Scientist: The target is a C40 family peptidase/lipoprotein from Pasteurellaceae: MQNTMIKFLSHLGKMVSFCLIFSLLTLYSHNAMASLSTKAATPSQLAKSNKSSHINASQKVLNVYRQWAGTRYRLGGTSKAGIDCSAFVKTTMSAAFNVHLPRSTAEQRYSGRAIAKSELRPGDLVFFRKNHHVGVYVGGGKFVHAGSSTGVTIASLSDRYWAKTYTQSRRVL

The starting nanobody is: QVQLQESGGGLVQAGGSLRLSCAASGSISSSDAVTWYRQAPGKQREWVATMISEDFAIYASSVEGRFTLSRDNAKNTVYLQMNSLKPEDTAVYYCNLTSDGRAYWGQGTQVTVSS

The two are predicted to dock like this:
């Protein structure tokens, strides 16, 4: 229970003071340090925390999309001159989450763990056309991808074509 | 199969405003993605904004805070409100719709911002 501090606080734009306090209260971090017993979150608090983390993950993916939107499709491409579906997913997951996926769709289809479509969260991978096409889910039934006819764009899982060709989803986070 | 018609372009002085419209020949569903692009003479086409949902859009950094997307479902029309226009905003503006895995493009509308 090491509670103990004391009792506080922030990042620390004014941390210089804390070093001095340490020499006086070393013992102490202990009565308020806050050994805070970790209170179990209520169902409502858990629901709010989960919603916030999904919004943050969605924003991270969409920030990468802002940099790549409209980039033409090119099979084998890896740049703003042209990019394919698995290269865009690899680039997105690296930039948004520091997750390093294999280059090809054929390898990405085995990454992480399989999840049900109903369990999708922003950052999950969605596969189409018998695992020959891949995108990144952003929530609200929407995903980002490099489409062969559209380039880098946003599409919907409820779009007739994408619903018909949906294959599986994978979680790598 | 879907036809798109942009309108609302024109000549405006720097600091002025224009509202572009993109009218679709059929319904624009919530599963459709609507995106605006622009192309200045001699430059590559660049992304401007994408409507993610009726309540959420994302914008290129060069236009964020100045441009706003909105949608009128009864008219099957998406609007791009352009405020605080700069000469650098001069371009042909294109509306793009993705539906049923396909992309549809309008013919473009010219926006010219004089200094």
């Amino acid at each position: 229970m090491q509670n103990t501090m004391i009792k506080f606080l922030s990042h620390l734009g004014k941390m210089v003071s804390f070093c001095l306090i340490f020499s006086l209260l070393t013992l102490y971090s202990h009565n308020a340090m806050a050994s805070l017993s970790t209170k179990a979150a209520t169902p409502s608090q858990l629901a709010k925390s989960n919603k916030s983390s999904h919004i943050n993950a969605s924003q991270k993916v969409l920030n990468v999309y802002r940099q790549w939107a409209g980039t033409r499709y090119r099979l084998g491409g890896t740049s703003k001159a042209g990019i394919d579906c698995s290269a865009f997913v690899k680039t997105t997951m690296s930039a948004a989450f520091n997750v390093h996926l294999p280059r090809s769709t054929a390898e990405q289809r085995y990454s992480g763990r399989a999840i049900a479509k109903s369990e999708l969260r922003p950052g999950d991978l969605v596969f189409f056309r018998k695992n020959h096409h891949v995108g990144v889910y952003v929530g609200g039934g929407k995903f980002v991808h490099a489409g062969s006819s559209t380039g880098v764009t946003i599409a919907s899982l409820s779009d007739r074509y994408w619903a018909k060709t949906y294959t599986q989803s994978r979680r790598v986070l | 199969q879907v036809q798109l018609q942009e309108s609302g372009g024109g000549l405006v002085q720097a600091g002025g405003s224009l509202r572009l419209s993109c009218a679709a020949s059929g319904s624009i569903s919530s599963s459709d993605a609507v995106t605006w692009y622009r192309q200045a003479p001699g430059k590559q086409r660049e992304w401007v904004a994408t409507m993610i949902s009726e309540d959420f859009a994302i914008y290129a950094s060069s236009v964020e805070g100045r441009f706003t997307l909105s949608r009128d479902n009864a008219k099957n029309t998406v609007y791009l409100q352009m405020n605080s226009l700069k000469p650098e905003d001069t371009a042909v503006y294109y509306c793009n719709l993705t539906s049923d895995g396909r992309a549809y493009w309008g013919q473009g509308t010219q926006v010219t911002v004089s200094s």

Colleague: Every structure and outcome here is a prediction, and none comes from measurement.

Scientist: In the binder's CDR2, Ile58 rests against Leu62, Tyr65 and Arg66 on a target helix. What does Ile58→Val do?

Colleague: It is predicted to diminish binding. The variant has no reliable pose, so its contacts are unknown, but valine is one carbon smaller and may cover that patch less well.

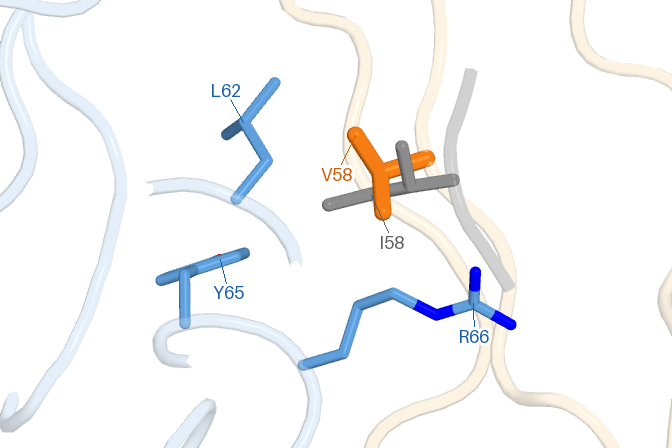
Ile58→Val, with the old side chain gray, the new one orange, and target Leu62, Tyr65 and Arg66 blue. Here and below, any dashes link polar atoms that lie close in one sampled model; the description keeps to bonds found in a majority of the models.

Scientist: Asp100 in CDR3 forms a salt bridge with target Arg160 and hydrogen-bonds to the backbone of Tyr161. It also has a backbone hydrogen bond with target Asp159, despite their like charges. And Asp100→Lys?

Colleague: That is predicted to diminish binding sharply, leaving the binder's placement uncertain. Reversing the charge probably turns attraction to target Arg160 into repulsion.

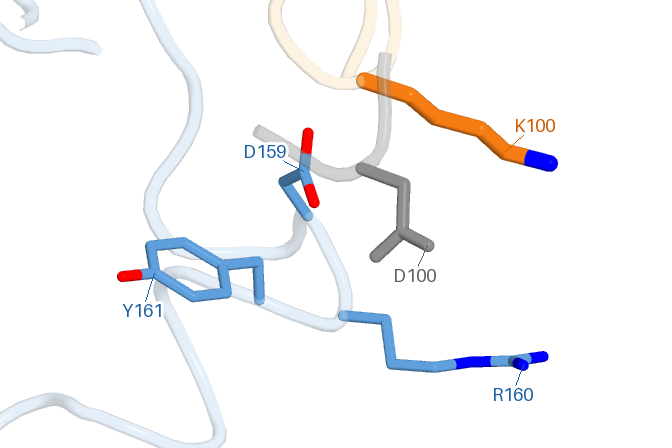
Asp100→Lys beside target Asp159, Arg160 and Tyr161.

Scientist: Phe56 in CDR2 leans on target Leu62. What about Phe56→Gly?

Colleague: The edit is predicted to boost binding and enters the working design. Glycine makes no lasting target contact, the pose shifts, and binder Ile52 stops packing against target Ile154. These contacts don't explain the gain, though removing the ring may let the binder settle more comfortably.

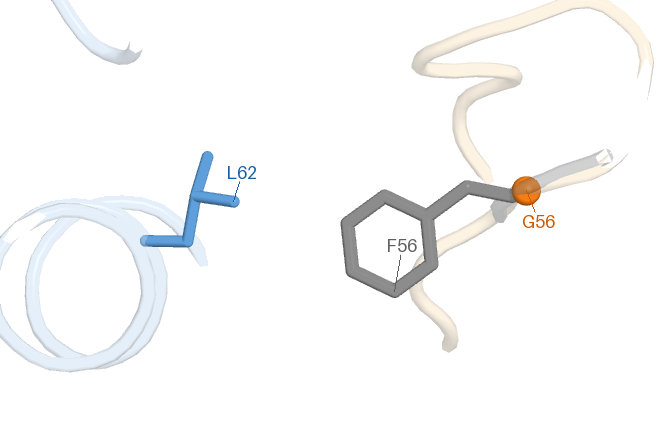
Phe56→Gly beside target Leu62.

Scientist: Binder Asp100 still engages target Asp159, Arg160 and Tyr161. How does Asp100→Tyr fare?

Colleague: Tyrosine is predicted to diminish binding greatly, and no dependable pose emerges. A large neutral ring presumably cannot replace a compact carboxylate that pairs with arginine and accepts a hydrogen bond from the backbone.

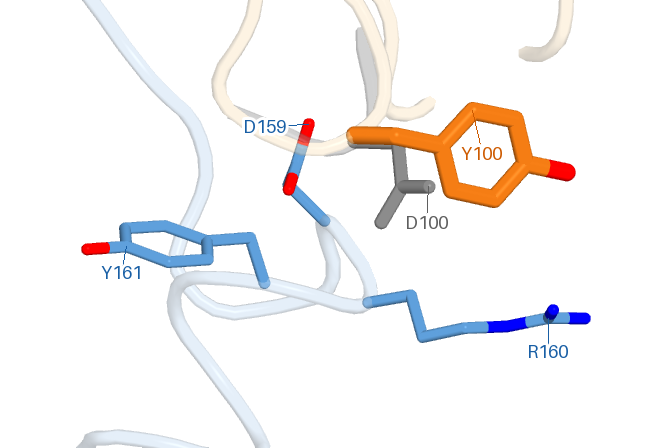
Asp100→Tyr with target Asp159, Arg160 and Tyr161.

Scientist: What does Ile58→Val do now that the binder carries Gly56? The isoleucine still touches target Leu62, Tyr65 and Arg66.

Colleague: Here it is predicted to diminish binding severely, again without a trustworthy pose. With binder Phe56 gone, the hold on this helix may depend more on isoleucine's full length.

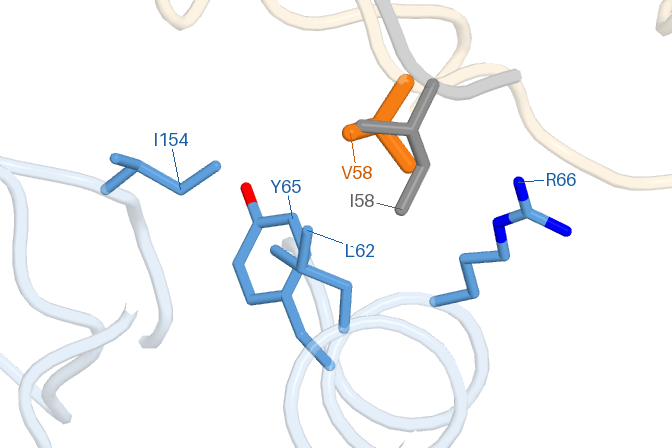
Ile58→Val with target Leu62, Tyr65, Arg66 and Ile154.

Scientist: Gly101 in CDR3 has a backbone hydrogen bond with target Asp159. What comes of Gly101→Asn?

Colleague: It is predicted to boost binding, so Asn101 joins the working design. In a shifted pose, it bonds to target Ser149 through both backbone and side chain, and lies against Tyr161. Binder Ser31 gains contact with target Asp159, while binder Ile52 loses its backbone bond to target Lys142. A modest side chain probably fills space that glycine leaves empty.

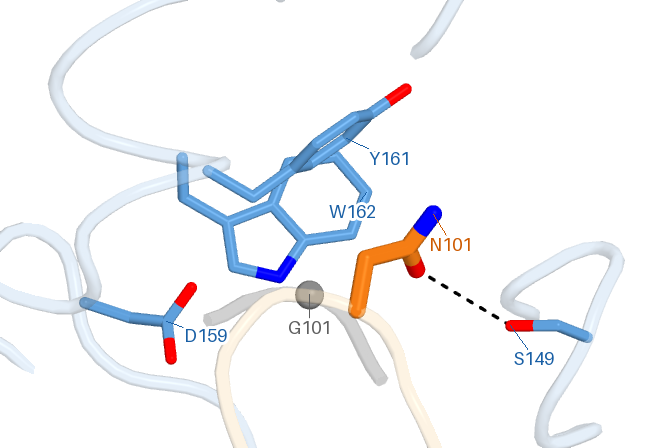
Gly101→Asn among target Ser149, Asp159, Tyr161 and Trp162.

Scientist: With that asparagine touching target Ser149 and Tyr161, what about Asn101→Lys?

Colleague: Lysine is predicted to diminish binding strongly. The side-chain bond to Ser149 goes, although the backbone bond and Tyr161 packing remain, and binder Asp100 also packs against Tyr161. Lysine's length or positive charge may be a poor fit here.

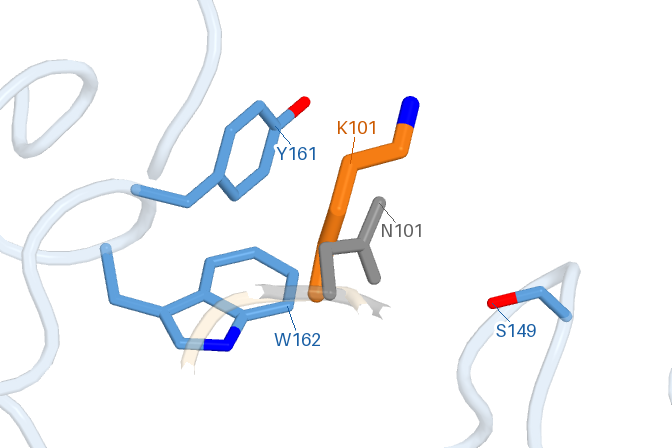
Asn101→Lys with target Ser149, Tyr161 and Trp162.

Scientist: And Ile58→Arg, where the binder meets target Leu62, Tyr65 and Arg66?

Colleague: This variant is predicted to diminish binding drastically and cannot be placed with confidence. Arginine likely spoils the nonpolar packing while bringing a positive charge close to target Arg66.

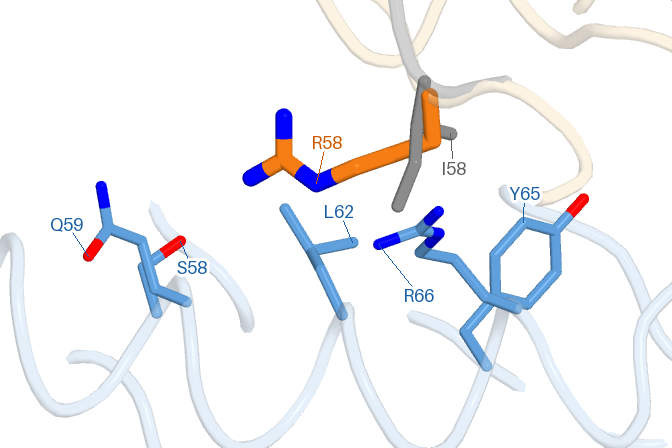
Ile58→Arg laid onto the earlier design's pose, with target Ser58, Gln59, Leu62, Tyr65 and Arg66.

Scientist: Thr50 in CDR2 hydrogen-bonds to target Tyr65 and packs against it and Ile154. What happens with Thr50→Leu?

Colleague: It is predicted to diminish binding by a wide margin. The binder adopts a different pose, with leucine against target Lys142 and Ile154 and no contact with Tyr65. The site seems to need a small polar group that leucine cannot supply.

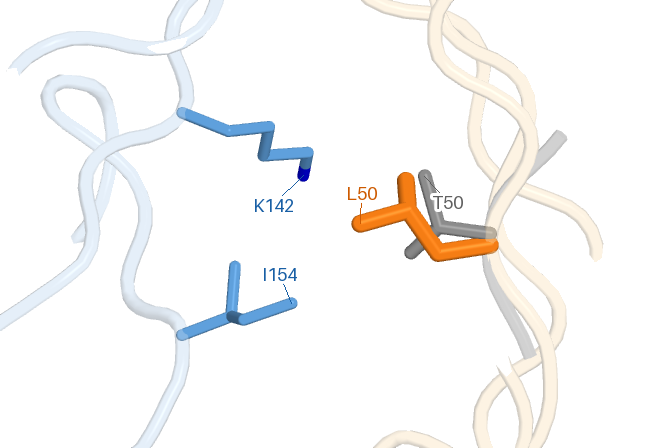
Thr50→Leu, with the old binder laid onto the new pose, near target Lys142 and Ile154.

Scientist: Ser30 in CDR1 makes a backbone hydrogen bond with target Lys142. What about Ser30→Thr?

Colleague: Predicted binding is about the same, and Ser30 stays. Threonine keeps the bond, which probably depends little on the side chain.

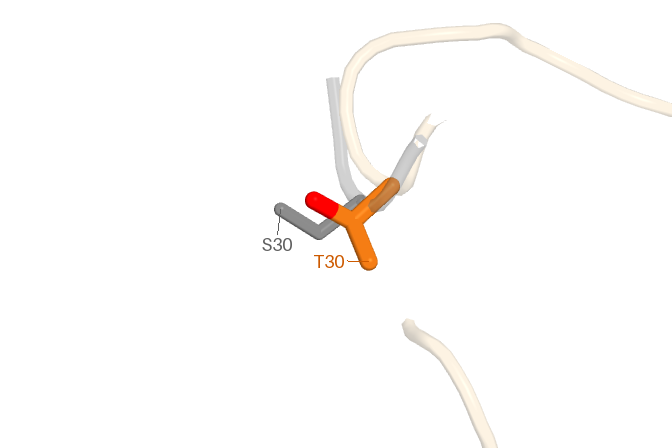
Ser30→Thr, with no target residue close enough to draw.

Scientist: Returning to binder Asp100 and its target partners Asp159, Arg160 and Tyr161, what does Asp100→Ile do?

Colleague: Isoleucine is predicted to diminish binding heavily. The pose shifts, and it touches target Lys117 instead. As with lysine and tyrosine, losing the carboxylate's interactions is the likely cost.

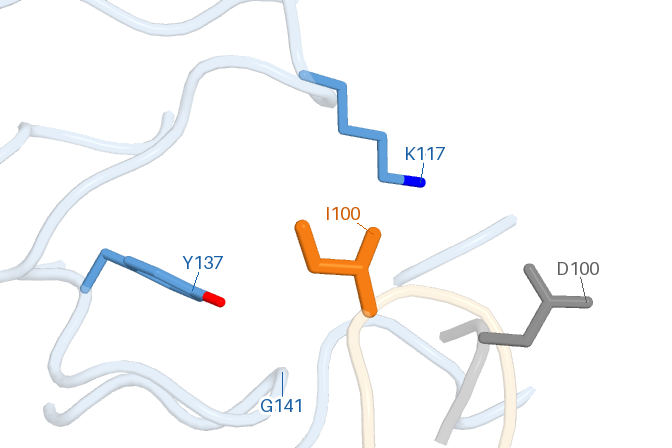
Asp100→Ile, with the old binder laid onto the new pose, near target Lys117, Tyr137 and Gly141.

Scientist: Ala33 in CDR1 only grazes target Ile154. How does Ala33→Val fare?

Colleague: Valine is predicted to boost binding and is carried into the working design. It packs against Ile154, suggesting that its two extra carbons improve a hydrophobic fit. Target Lys142 trades its backbone bond with binder Ser30 for one with Ile52, and binder Asp100 loses its packing against target Arg160.

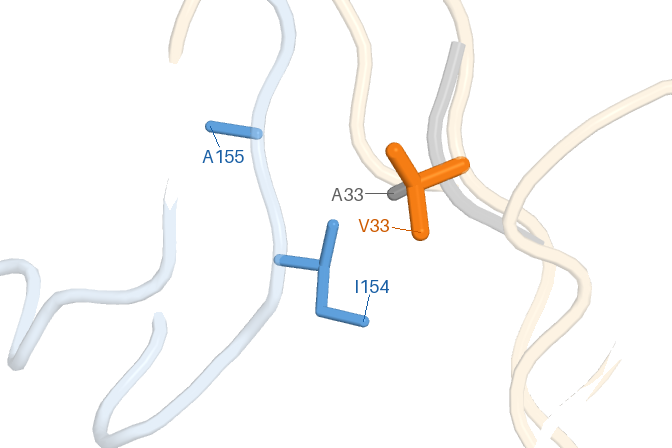
Ala33→Val beside target Ile154 and Ala155.

Scientist: Thr98 in CDR3 just brushes target Thr150. And Thr98→Pro?

Colleague: That edit is predicted to diminish binding. Proline lightly touches target Thr153 and Ile154, and nearby contacts rearrange: binder Ser99 gains a hydrogen bond to target Asp159, but binder Asp100 loses its bond to target Tyr161. Proline's rigid backbone may distort the loop.

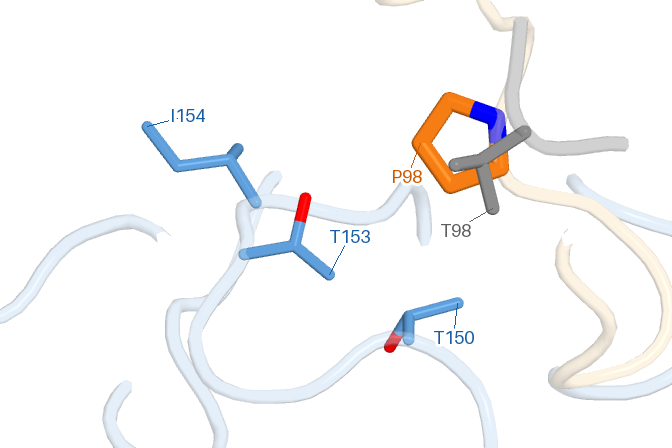
Thr98→Pro near target Thr150, Thr153 and Ile154.

Scientist: Binder Asn101 bonds to target Ser149 and rests on Tyr161. What does Asn101→Ala do?

Colleague: It leaves predicted binding essentially unchanged, so Asn101 remains. Alanine has backbone bonds to target Ser149 and Asp159 and packs against Tyr161 and Trp162. Asparagine's side-chain bond therefore looks dispensable, and having a compact side chain may matter more.

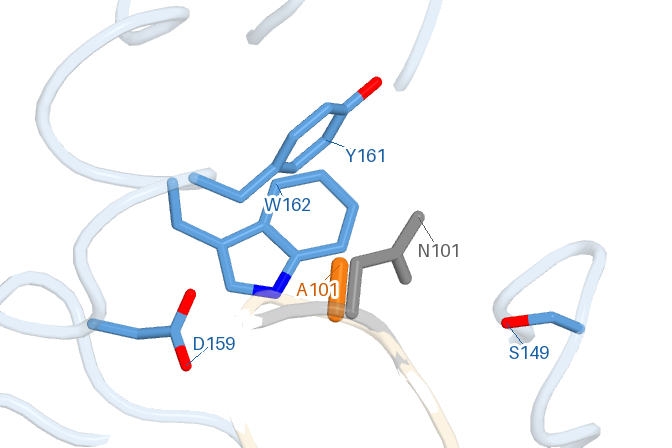
Asn101→Ala among target Ser149, Asp159, Tyr161 and Trp162.

Scientist: Ala103 in CDR3 hardly reaches target Ser149 and Thr150. What about Ala103→Ser?

Colleague: No real change in binding is predicted, and alanine stays. Serine's contacts are just as faint, so its hydroxyl seems to add little.

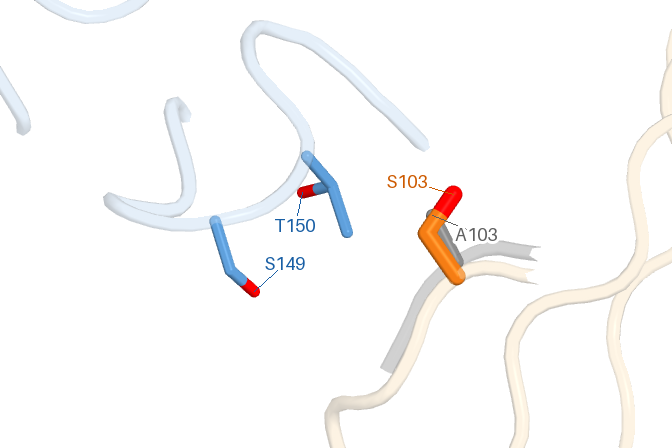
Ala103→Ser near target Ser149 and Thr150.

Scientist: Binder Gly56 has no consistent contact with the target. What happens with Gly56→Leu?

Colleague: Predicted binding holds level, and the working design keeps glycine. Leucine finds no stable partner either, though gains elsewhere include binder Ile52 touching target Leu62. The earlier benefit thus seems to come from losing phenylalanine rather than from glycine's flexibility.

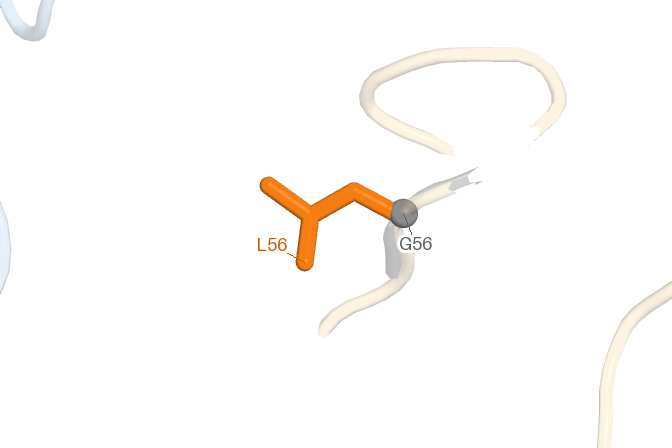
Gly56→Leu, with no target residue near enough to show.

Scientist: Binder Thr50 still bonds to target Tyr65 and touches Ile154. How about Thr50→Asn?

Colleague: Binding is predicted to be much the same, so Thr50 stays. Asparagine preserves the hydrogen bond and the packing against both residues, which may be why it is tolerated where leucine is not.

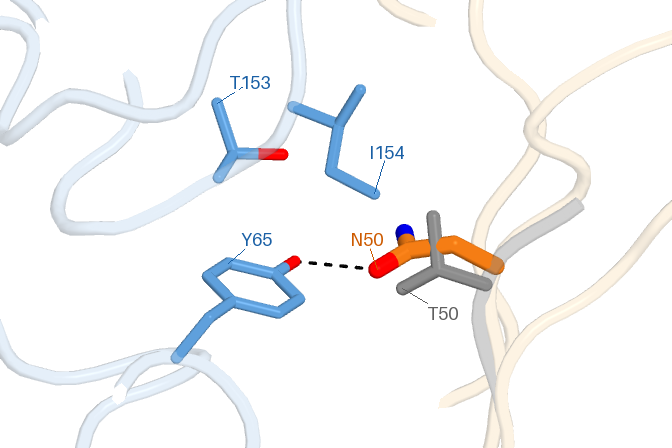
Thr50→Asn with target Tyr65, Thr153 and Ile154.

Scientist: And Thr98→Leu, where the binder's threonine skims target Thr150?

Colleague: Leucine is predicted to diminish binding. It packs against target Thr150 and Thr153, but binder Thr50 loses its bond to target Tyr65, and binder Asn101 swaps its backbone bond from target Ser149 to Asp159. The extra bulk may push other contacts out of alignment.

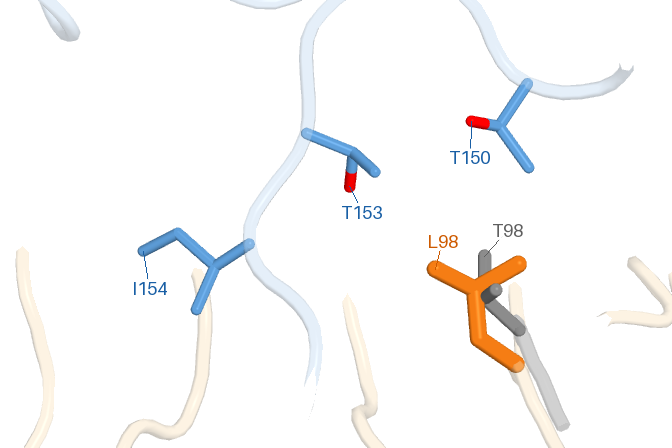
Thr98→Leu with target Thr150, Thr153 and Ile154.

Scientist: Which design comes out best overall?

Colleague: The one carrying Ala33→Val, Phe56→Gly and Gly101→Asn. Together these edits are predicted to boost binding greatly over the start, with a confidently modelled interface. Its sequence is: QVQLQESGGGLVQAGGSLRLSCAASGSISSSDVVTWYRQAPGKQREWVATMISEDGAIYASSVEGRFTLSRDNAKNTVYLQMNSLKPEDTAVYYCNLTSDNRAYWGQGTQVTVSS

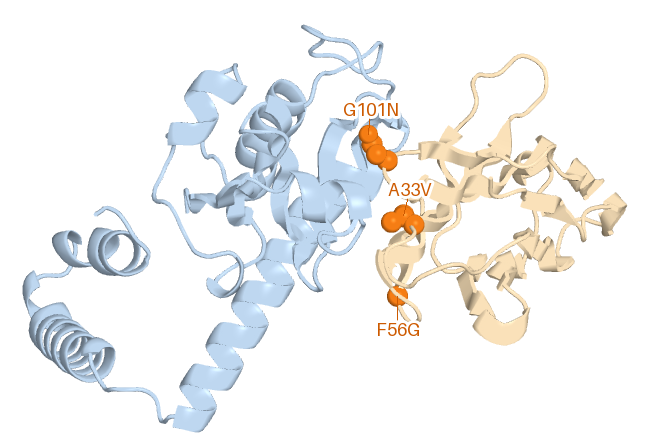
The final complex, with the target pale blue, the binder pale orange and the side chains that differ from the start as orange spheres.

Scientist: So what does this target want from a binder?

Colleague: Along the target helix, the predictions favor binder Ile58 against Leu62, Tyr65 and Arg66, plus a small hydrogen-bonding residue, threonine or asparagine, at binder position 50. Framework Tyr37, Trp47 and Glu64 also contact this region, though no variant tests them. Against target Ile154, they favor valine over alanine at binder position 33.

In CDR3, they favor Asp100 facing target Arg160 and Tyr161, followed by a compact asparagine or alanine at 101. Binder positions 30 and 103 tolerate the conservative edits tried, and 56 accepts glycine or leucine.

They disfavor phenylalanine at 56, valine or arginine at 58, leucine at 50, proline or leucine at 98, lysine at 101, and every replacement tried for Asp100.